Mutating an antibody Fv against a PadR family regulator

A glutamate on an exposed, acid-rich helix is the most distinctive residue of this site, lying beneath both the first and second loops of the heavy chain. The target is a PadR family transcriptional regulator from Erysipelotrichaceae, possibly a single domain of it. All structures are models and all binding effects are predicted from them, not measured.

Target: MAITVSGSLMDLCVLSLAAREDLYGYKLTQQMKELFDISESSLYPVLRRLTKAGLLKTYDLPHDGRMRRYYALTDSGFDALSEYREEWESFAKKINYLVEMDVERVQRRLGQ

Starting Fv: VH: QVQLVQSGAEVKKPGASVKVSCKASGYNIYYHRMNWVRQAPGQGLEWMGLILPLFGSTNYAQKLQGRVTMTTDTSTSTAYMELRSLRSDDTAVYYCARMRRESPDDYWGQGTLVTVSS VL: DIQMTQSPSSLSASVGDRVTITCKASQNIITNLGWYQQKPGKAPKRLIYSADRLDSGVPSRFSGSGSGTEFTLTISNLQPEDFATYYCQQYFSSPYTFGQGTKLEIK

Structure prediction before any mutation:
């Protein structure tokens, strides 16, 4: 895929998933891989960074005799997500403006 | 309930500086843009700049670049706007405002009158 | 700087009327436009963001439209409390300039 998810956009995606429900790492990874061509090795550093920044918190629950680590969005995480959404919507509006430019009008001008 | 409460009116002489404070309650100022807008007597609104602490960024109107500094103190939930080298045409009511671009809700302080006279 | 030109500079209307205020941008600002209401001695209050989206608690008689360079604020079924000065603001590029304002007087 020529257009990929990284950096701040990855932060937005991870925070958005955690805002819907608390997710353990494997589930979060699978949901991301359903949408994007990413690796587990690219995702766990994001989870670690967002947890260290206080935007995510973790807790462990038993499941089938094993502990699962859940990632939950903190109050600070919800605040940060709100700003990430603003940045994305502003960015997306500008991209959509460029890609939806009137191609016929541009060609007419160049062929005068 | 978001509330922005600004410092009181000030009278200054040309060449002095002023620092207006804006205390926020009901939300964490670290994660949201704080804008500063001024309005000279009988005139329209003039955007001065903004600060977004989350990304460590400021954006100032070019005409004020070099004379204005916007800061925050997250521990006291207070934003500050300092305007230096004051002139008589800096006389205005100064507002702090939490303005969002693609989401509902804006909140404004009550305004701070700064009078610059010789 | 992007100049925002409002028209008219003032207008009078009766309760129940439908009024339209226009705002022209000196360049394409897509839909990065807000509409503000200001009453004497008070801070401005945003009514509309993103050209056509109502802010929380704003009555549905207010509506916005437009994209690119031309925008309108429409107030249907004008009420006495709508007496105010109205400003548009672009937030496409810094500085995020306001229009000069439109004073709405109720007959």
């Amino acid at each position: 895929m020529a257009i990929t998810v990284s950096g701040s956009l990855m932060d937005l995606c991870v925070l958005s998933l955690a805002a819907r429900e608390d997710l353990y790492g494997y589930k979060l990874t699978q949901q991301m891989k359903e949408l994007f061509d990413i690796s587990e090795s690219s995702l766990y550093p994001v989870l670690r960074r967002l947890t260290k920044a206080g935007l995510l918190k973790t807790y462990d629950l038993p499941h089938d005799g094993r502990m699962r680590r859940y990632y939950a969005l903190t109050d600070s995480g919800f605040d940060a997500l709100s700003e990430y959404r603003e940045e994305w919507e502003s960015f997306a509006k500008k991209i959509n403006y460029l890609v939806e430019m009137d191609v016929e009008r541009v060609q007419r001008r160049l062929g005068q | 309930q978001v509330q922005l409460v600004q410092s009181g009116a000030e009278v200054k002489k040309p060449g002095a500086s002023v620092k207006v404070s804006c205390k926020a309650s009901g939300y964490n100022i670290y994660y949201h843009r704080m804008n500063w807008v001024r309005q000279a007597p009988g005139q329209g609104l003039e955007w001065m700049g903004l600060i977004l602490p989350l990304f460590g960024s400021t954006n100032y109107a070019q005409k004020l670049q070099g004379r204005v500094t916007m800061t925050t103190d997250t521990s006291t939930s207070t934003a500050y706007m300092e305007l230096r080298s004051l002139r008589s045409d800096d006389t205005a009511v100064y507002y702090c405002a939490r303005m969002r671009r693609e989401s509902p809700d804006d909140y404004w302080g009550q305004g701070t009158l700064v009078t610059v006279s010789s | 700087d992007i100049q925002m030109t409002q028209s008219p500079s003032s207008l009078s209307a009766s309760v129940g009327d439908r009024v339209t205020i226009t705002c022209k941008a000196s360049q394409n600002i897509i839909t990065n436009l807000g509409w503000y209401q200001q009453k004497p001695g008070k801070a401005p209050k945003r009514l509309i963001y993103s050209a056509d989206r109502l802010d929380s608690g704003v009555p549905s008689r207010f509506s916005g439209s437009g994209s690119g360079t031309e925008f309108t604020l429409t107030i249907s079924n004008l009420q006495p409390e709508d007496f105010a000065t109205y400003y548009c603001q672009q937030y496409f590029s810094s500085p995020y300039t306001f229009g000069q304002g439109t004073k709405l007087e109720i007959k």

Numbering is sequential along each chain, not by an antibody scheme. At the start, heavy L52 and L54 rest on that glutamate, target E83, and heavy R33 forms salt bridges with it and target E87. CDR-H3 runs along target E86, while the light chain meets target K93, K94 and Y97. Each step mutates the best design so far, the incumbent, and is compared with it.

In step 1, light I30->Y leaves the Fv a weaker predicted binder. The isoleucine in CDR-L1 lies against target K94 and Y97. The variant has no reliable modelled pose, so poor accommodation of the larger ring is only a guess.

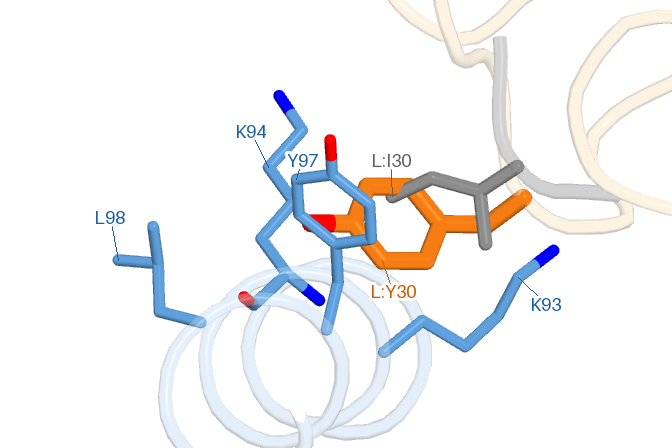
Light I30->Y laid onto the earlier pose near target K93, K94, Y97 and L98, with the old side chain gray, the new one orange and target residues blue. These views use one predicted model apiece and draw its polar contacts as dashes; the discussion ignores those that don't recur across predictions.

If we introduce heavy F55->Y and light R53->Y in step 2, the prediction is looser binding. Heavy F55, in CDR-H2, covers target Y84 and E87, whereas light R53, in CDR-L2, has no consistent partner. The complex can no longer be modelled with confidence, and this step cannot assign blame to either mutation.

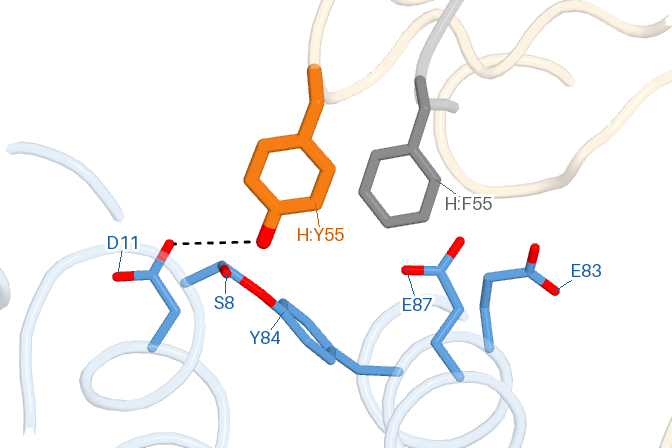
Heavy F55->Y near target E83, Y84 and E87.

Step 3 pairs heavy R101->H with heavy E102->Y and is predicted to enhance affinity over the incumbent. Both CDR-H3 positions keep their backbone hydrogen bonds to target E86, but give up salt bridges, to target E87 and K93 respectively. The tyrosine spreads across target E86, E89, S90 and K93, and removes a negative charge from beside E89. Broader packing and less repulsion plausibly help, although the two mutations are not separated here. Both are carried forward.

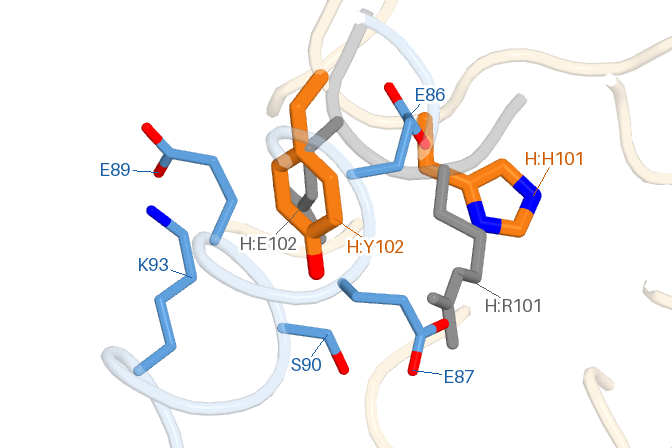
Heavy R101->H and E102->Y with target E86, E87, E89, S90 and K93.

The Fv with heavy R33->Y, in step 4, should bind far less avidly than the incumbent. This CDR-H1 arginine pairs with target E83 and E87, which a neutral ring cannot do. No dependable pose emerges, but the result suggests that a positive charge is needed between these acids.

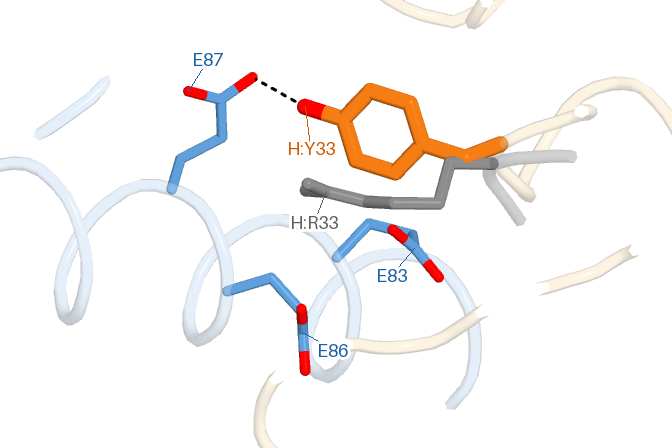
Heavy R33->Y beside target E83, E86 and E87.

Once heavy S103->W is made in step 5, the modelled interaction is undermined. The CDR-H3 serine only grazes target E86, while tryptophan reaches target R85 and makes a backbone hydrogen bond to E86. Elsewhere, heavy R33 loses its backbone hydrogen bond with target E83, and light F92 leaves target Y97. The added bulk may unsettle the rest of the interface.

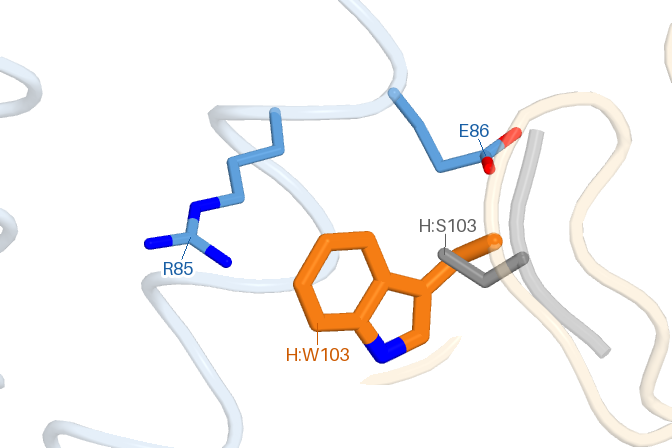
Heavy S103->W next to target R85 and E86.

In step 6, heavy F55->K yields a weaker binder in the models. Lysine gains a salt bridge to target E87 but abandons the ring's packing against E83, Y84 and E87, and neighbouring heavy L54 loses contact with target A80 and Y84. Even on an acidic surface, an ion pair seems a poor exchange for this nonpolar cover.

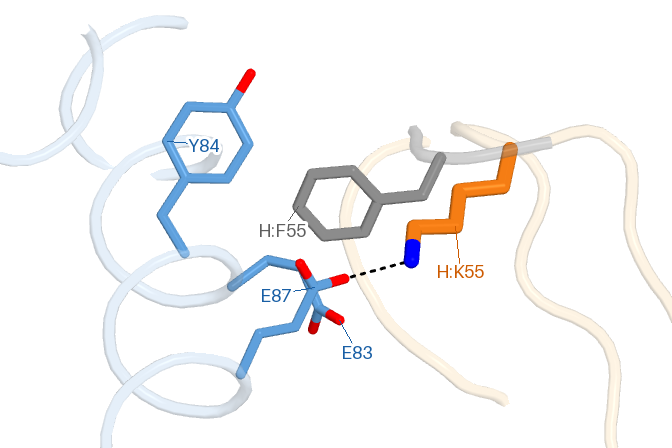
Heavy F55->K with target E83, Y84 and E87.

With light F92->W in step 7, we expect tighter binding. The CDR-L3 phenylalanine already lies on target K94 and Y97, with a backbone hydrogen bond to K94. Tryptophan retains all this and extends to target K93, which also gains hydrogen bonds from light T31 and N32. The wider ring probably suits the long aliphatic stems of the lysines. This variant becomes the incumbent.

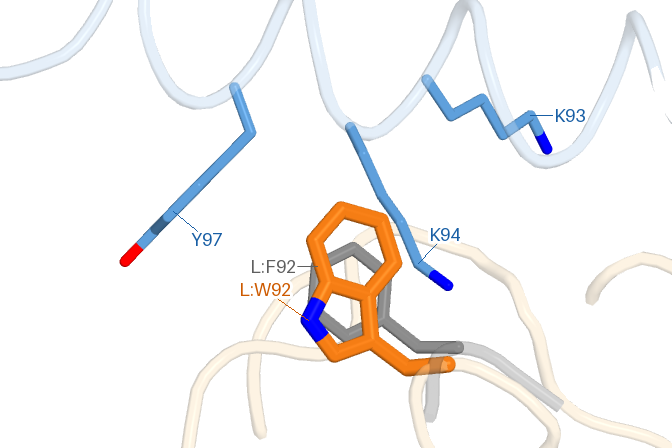
Light F92->W against target K93, K94 and Y97.

Step 8 combines heavy H101->L with heavy Y102->E and is predicted to reduce affinity sharply. Leucine keeps the backbone hydrogen bond to target E86. Glutamate restores the salt bridge to target K93, but loses the tyrosine's hold on E86 and S90 and again brings like charge close to E89. Either mutation could contribute.

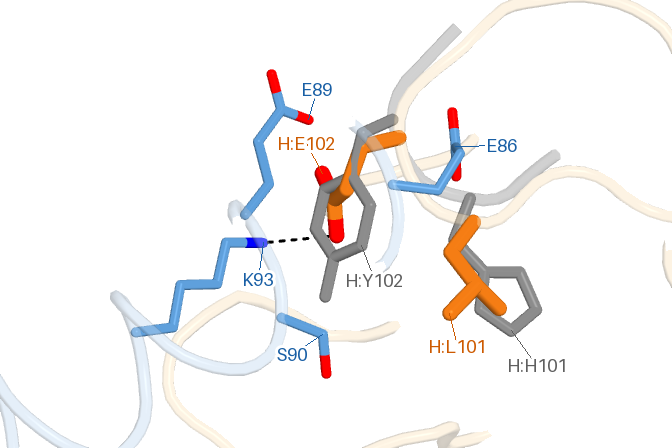
Heavy H101->L and Y102->E with target E86, E89, S90 and K93.

The Fv carrying heavy Y102->E alone, in step 9, should bind less avidly than the incumbent. The backbone bond to target E86 survives and the K93 salt bridge returns, yet packing shrinks to the like-charged E89. This isolates tyrosine as the better residue here. The steeper fall in step 8 implies that leucine at heavy 101 carries a further cost, which its own contacts do not explain.

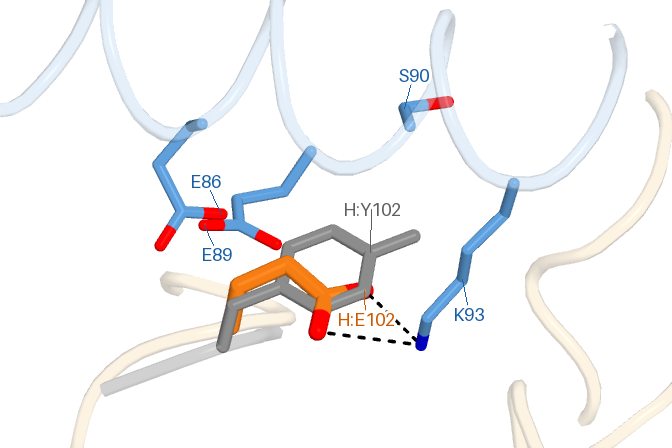
Heavy Y102->E among target E86, E89, S90 and K93.

After heavy L52->V in step 10, the computed interaction is strengthened. In CDR-H2, leucine only brushes target E83 and E87, and valine only E83. The gains lie elsewhere: heavy H32 hydrogen-bonds to target D79, heavy R33 meets target E86, and heavy R100 settles on target S82. The effect is presumably indirect, with valine letting nearby loops sit better. The mutation is kept.

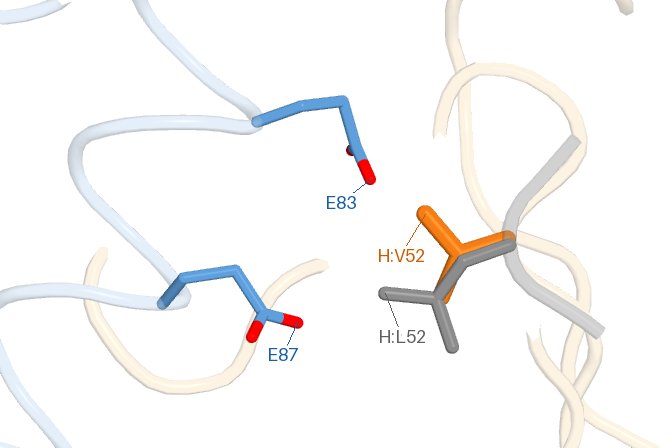
Heavy L52->V near target E83 and E87.

In step 11, heavy Y31->V leaves a much weaker predicted binder. The CDR-H1 tyrosine spans target L55, S76, D79 and A80, linking a loop to the helix. Valine reaches only D79 and A80, so the lost reach is the likely cause.

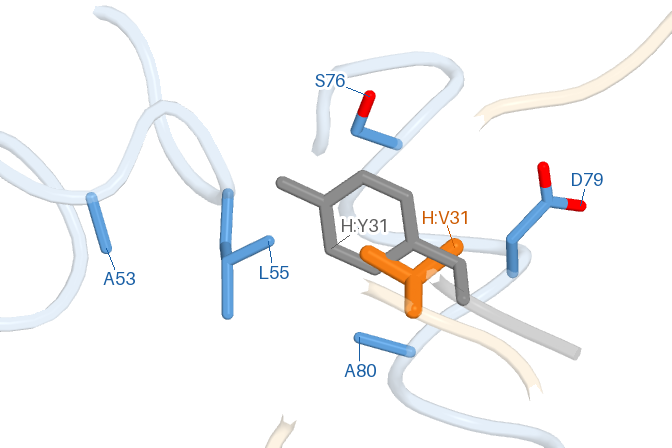
Heavy Y31->V with target A53, L55, S76, D79 and A80.

If we introduce heavy R100->N in step 12, modelled binding loosens. The CDR-H3 arginine lies along target S82, E83 and E86, with a salt bridge to E83 and a hydrogen bond to the D79 backbone. Asparagine hydrogen-bonds to S82 and E83 and still touches E86, but these contacts apparently cannot replace the arginine's charge and length.

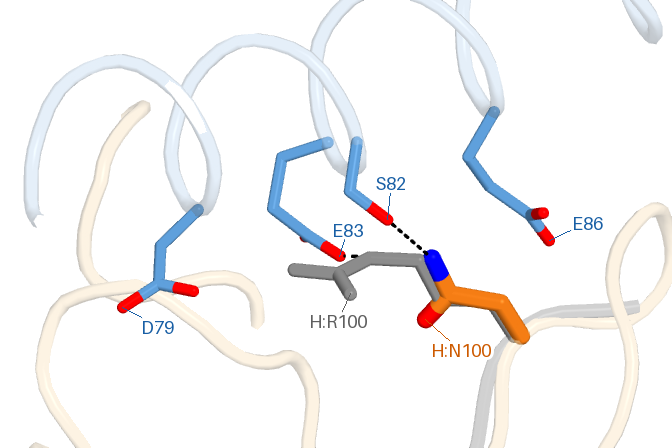
Heavy R100->N with target D79, S82, E83 and E86.

Step 13, heavy V52->I, is predicted to roughly preserve affinity. Isoleucine makes only glancing contact with target E83 and E87, and the hydrogen bond from heavy H32 to target D79 disappears without evident cost. Valine and isoleucine both branch at the beta carbon, so shape may matter more than size in their advantage over leucine. Valine stays.

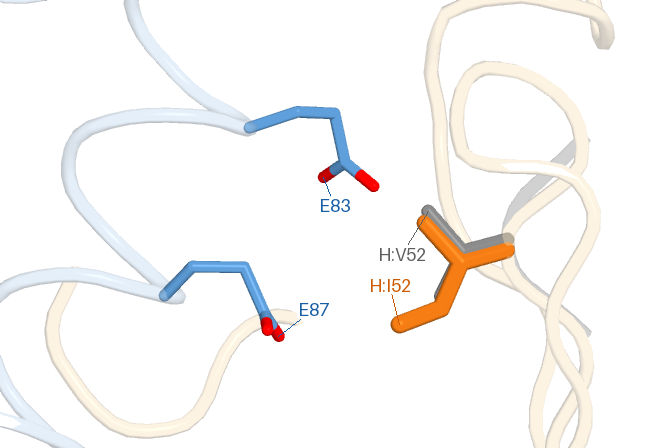
Heavy V52->I near target E83 and E87.

Heavy F55->K returns in step 14, and this Fv should bind far less avidly than the present incumbent. A salt bridge to target E87 again replaces the ring's packing, while heavy R33, L54 and R100 each lose some contact with the helix. The phenylalanine may help to seat its neighbours.

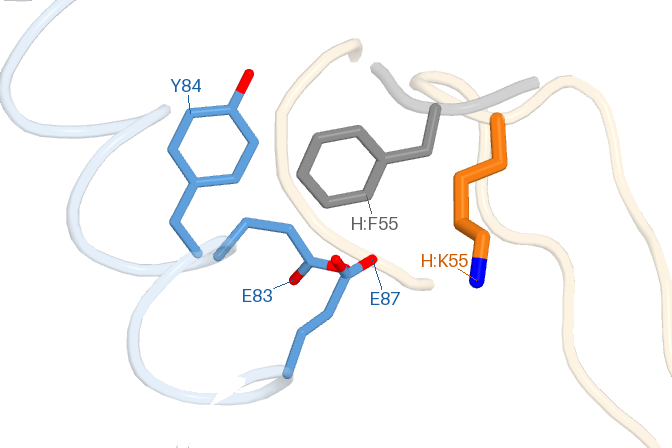
Heavy F55->K beside target E83, Y84 and E87.

Once light N32->D is made in step 15, the predicted interaction remains about that of the incumbent. A hydrogen bond from CDR-L1 to target K93 becomes a salt bridge, whose benefit may be offset by the cost of stripping water from the charges. Asparagine is retained.

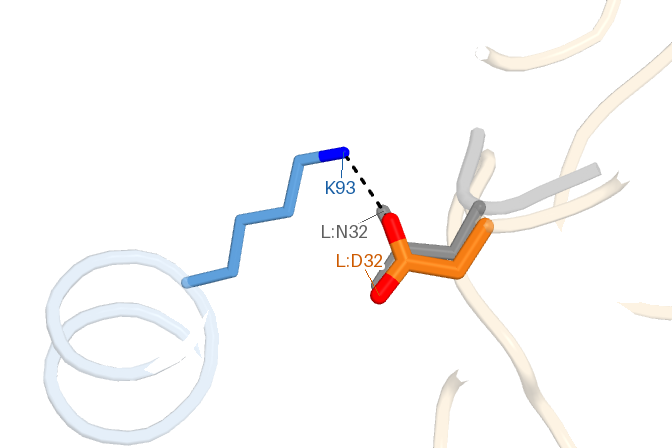
Light N32->D facing target K93.

In step 16, heavy F55->Y on its own makes the Fv a far weaker predicted binder. The ring still covers target E83, Y84 and E87, so its contacts do not explain the loss. The hydroxyl may fit poorly and shift the pose, since heavy R33 loses packing against target E86 and heavy R100 against S82 and E83. This mutation could account for step 2.

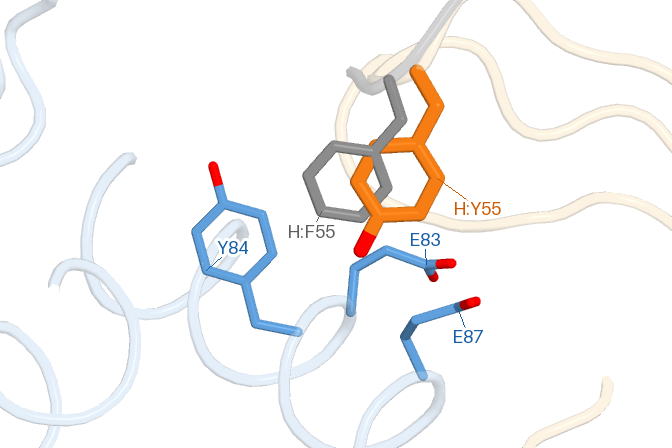
Heavy F55->Y with target E83, Y84 and E87.

With heavy F55->I in step 17, we expect much looser binding. Isoleucine touches target E87 but misses E83 and Y84, and heavy R33 and R100 again lose packing. Hydrophobicity without the flat ring appears insufficient.

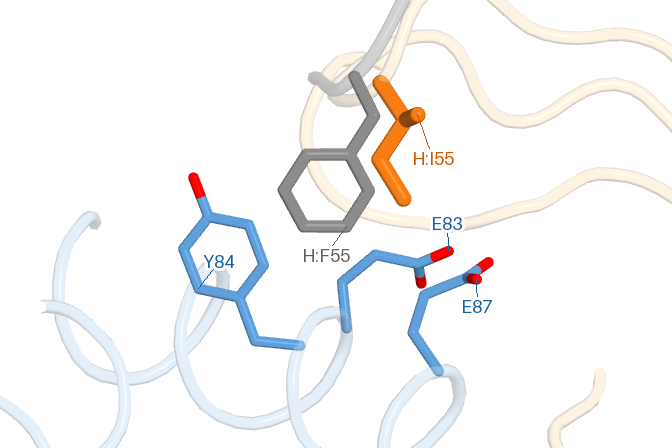
Heavy F55->I near target E83, Y84 and E87.

The best design is the one from step 10, carrying heavy L52->V, R101->H and E102->Y with light F92->W. Its interface is confidently modelled, and it is predicted to bind far better than the starting Fv.

Final Fv: VH: QVQLVQSGAEVKKPGASVKVSCKASGYNIYYHRMNWVRQAPGQGLEWMGLIVPLFGSTNYAQKLQGRVTMTTDTSTSTAYMELRSLRSDDTAVYYCARMRHYSPDDYWGQGTLVTVSS VL: DIQMTQSPSSLSASVGDRVTITCKASQNIITNLGWYQQKPGKAPKRLIYSADRLDSGVPSRFSGSGSGTEFTLTISNLQPEDFATYYCQQYWSSPYTFGQGTKLEIK

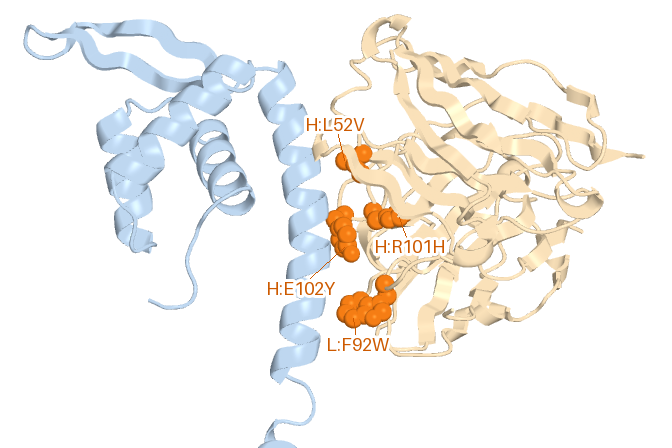
The final complex, with the target pale blue, the Fv pale orange and side chains that differ from the start as orange spheres.

Against this target, the predictions favor arginines at the acidic centre, with aromatic rings on either side. Heavy R33 pairs with target E83 and E87, and heavy R100 with E83. Heavy 31 needs the reach of tyrosine toward target L55 and S76, and heavy 55 prefers phenylalanine over target Y84 to every substitute tried. Heavy Y102 covers the helix from target E86 to K93, and light W92 covers target K93, K94 and Y97. Heavy 52 does best with valine or isoleucine, and light 32 accepts asparagine or aspartate.

The predictions disfavor neutralizing either arginine, placing an acid beside target E89, and trading ring packing for a salt bridge. Added bulk is no general remedy either: tryptophan at heavy 103, tyrosine at light 30 and even one extra hydroxyl at heavy 55 all lower the expected affinity.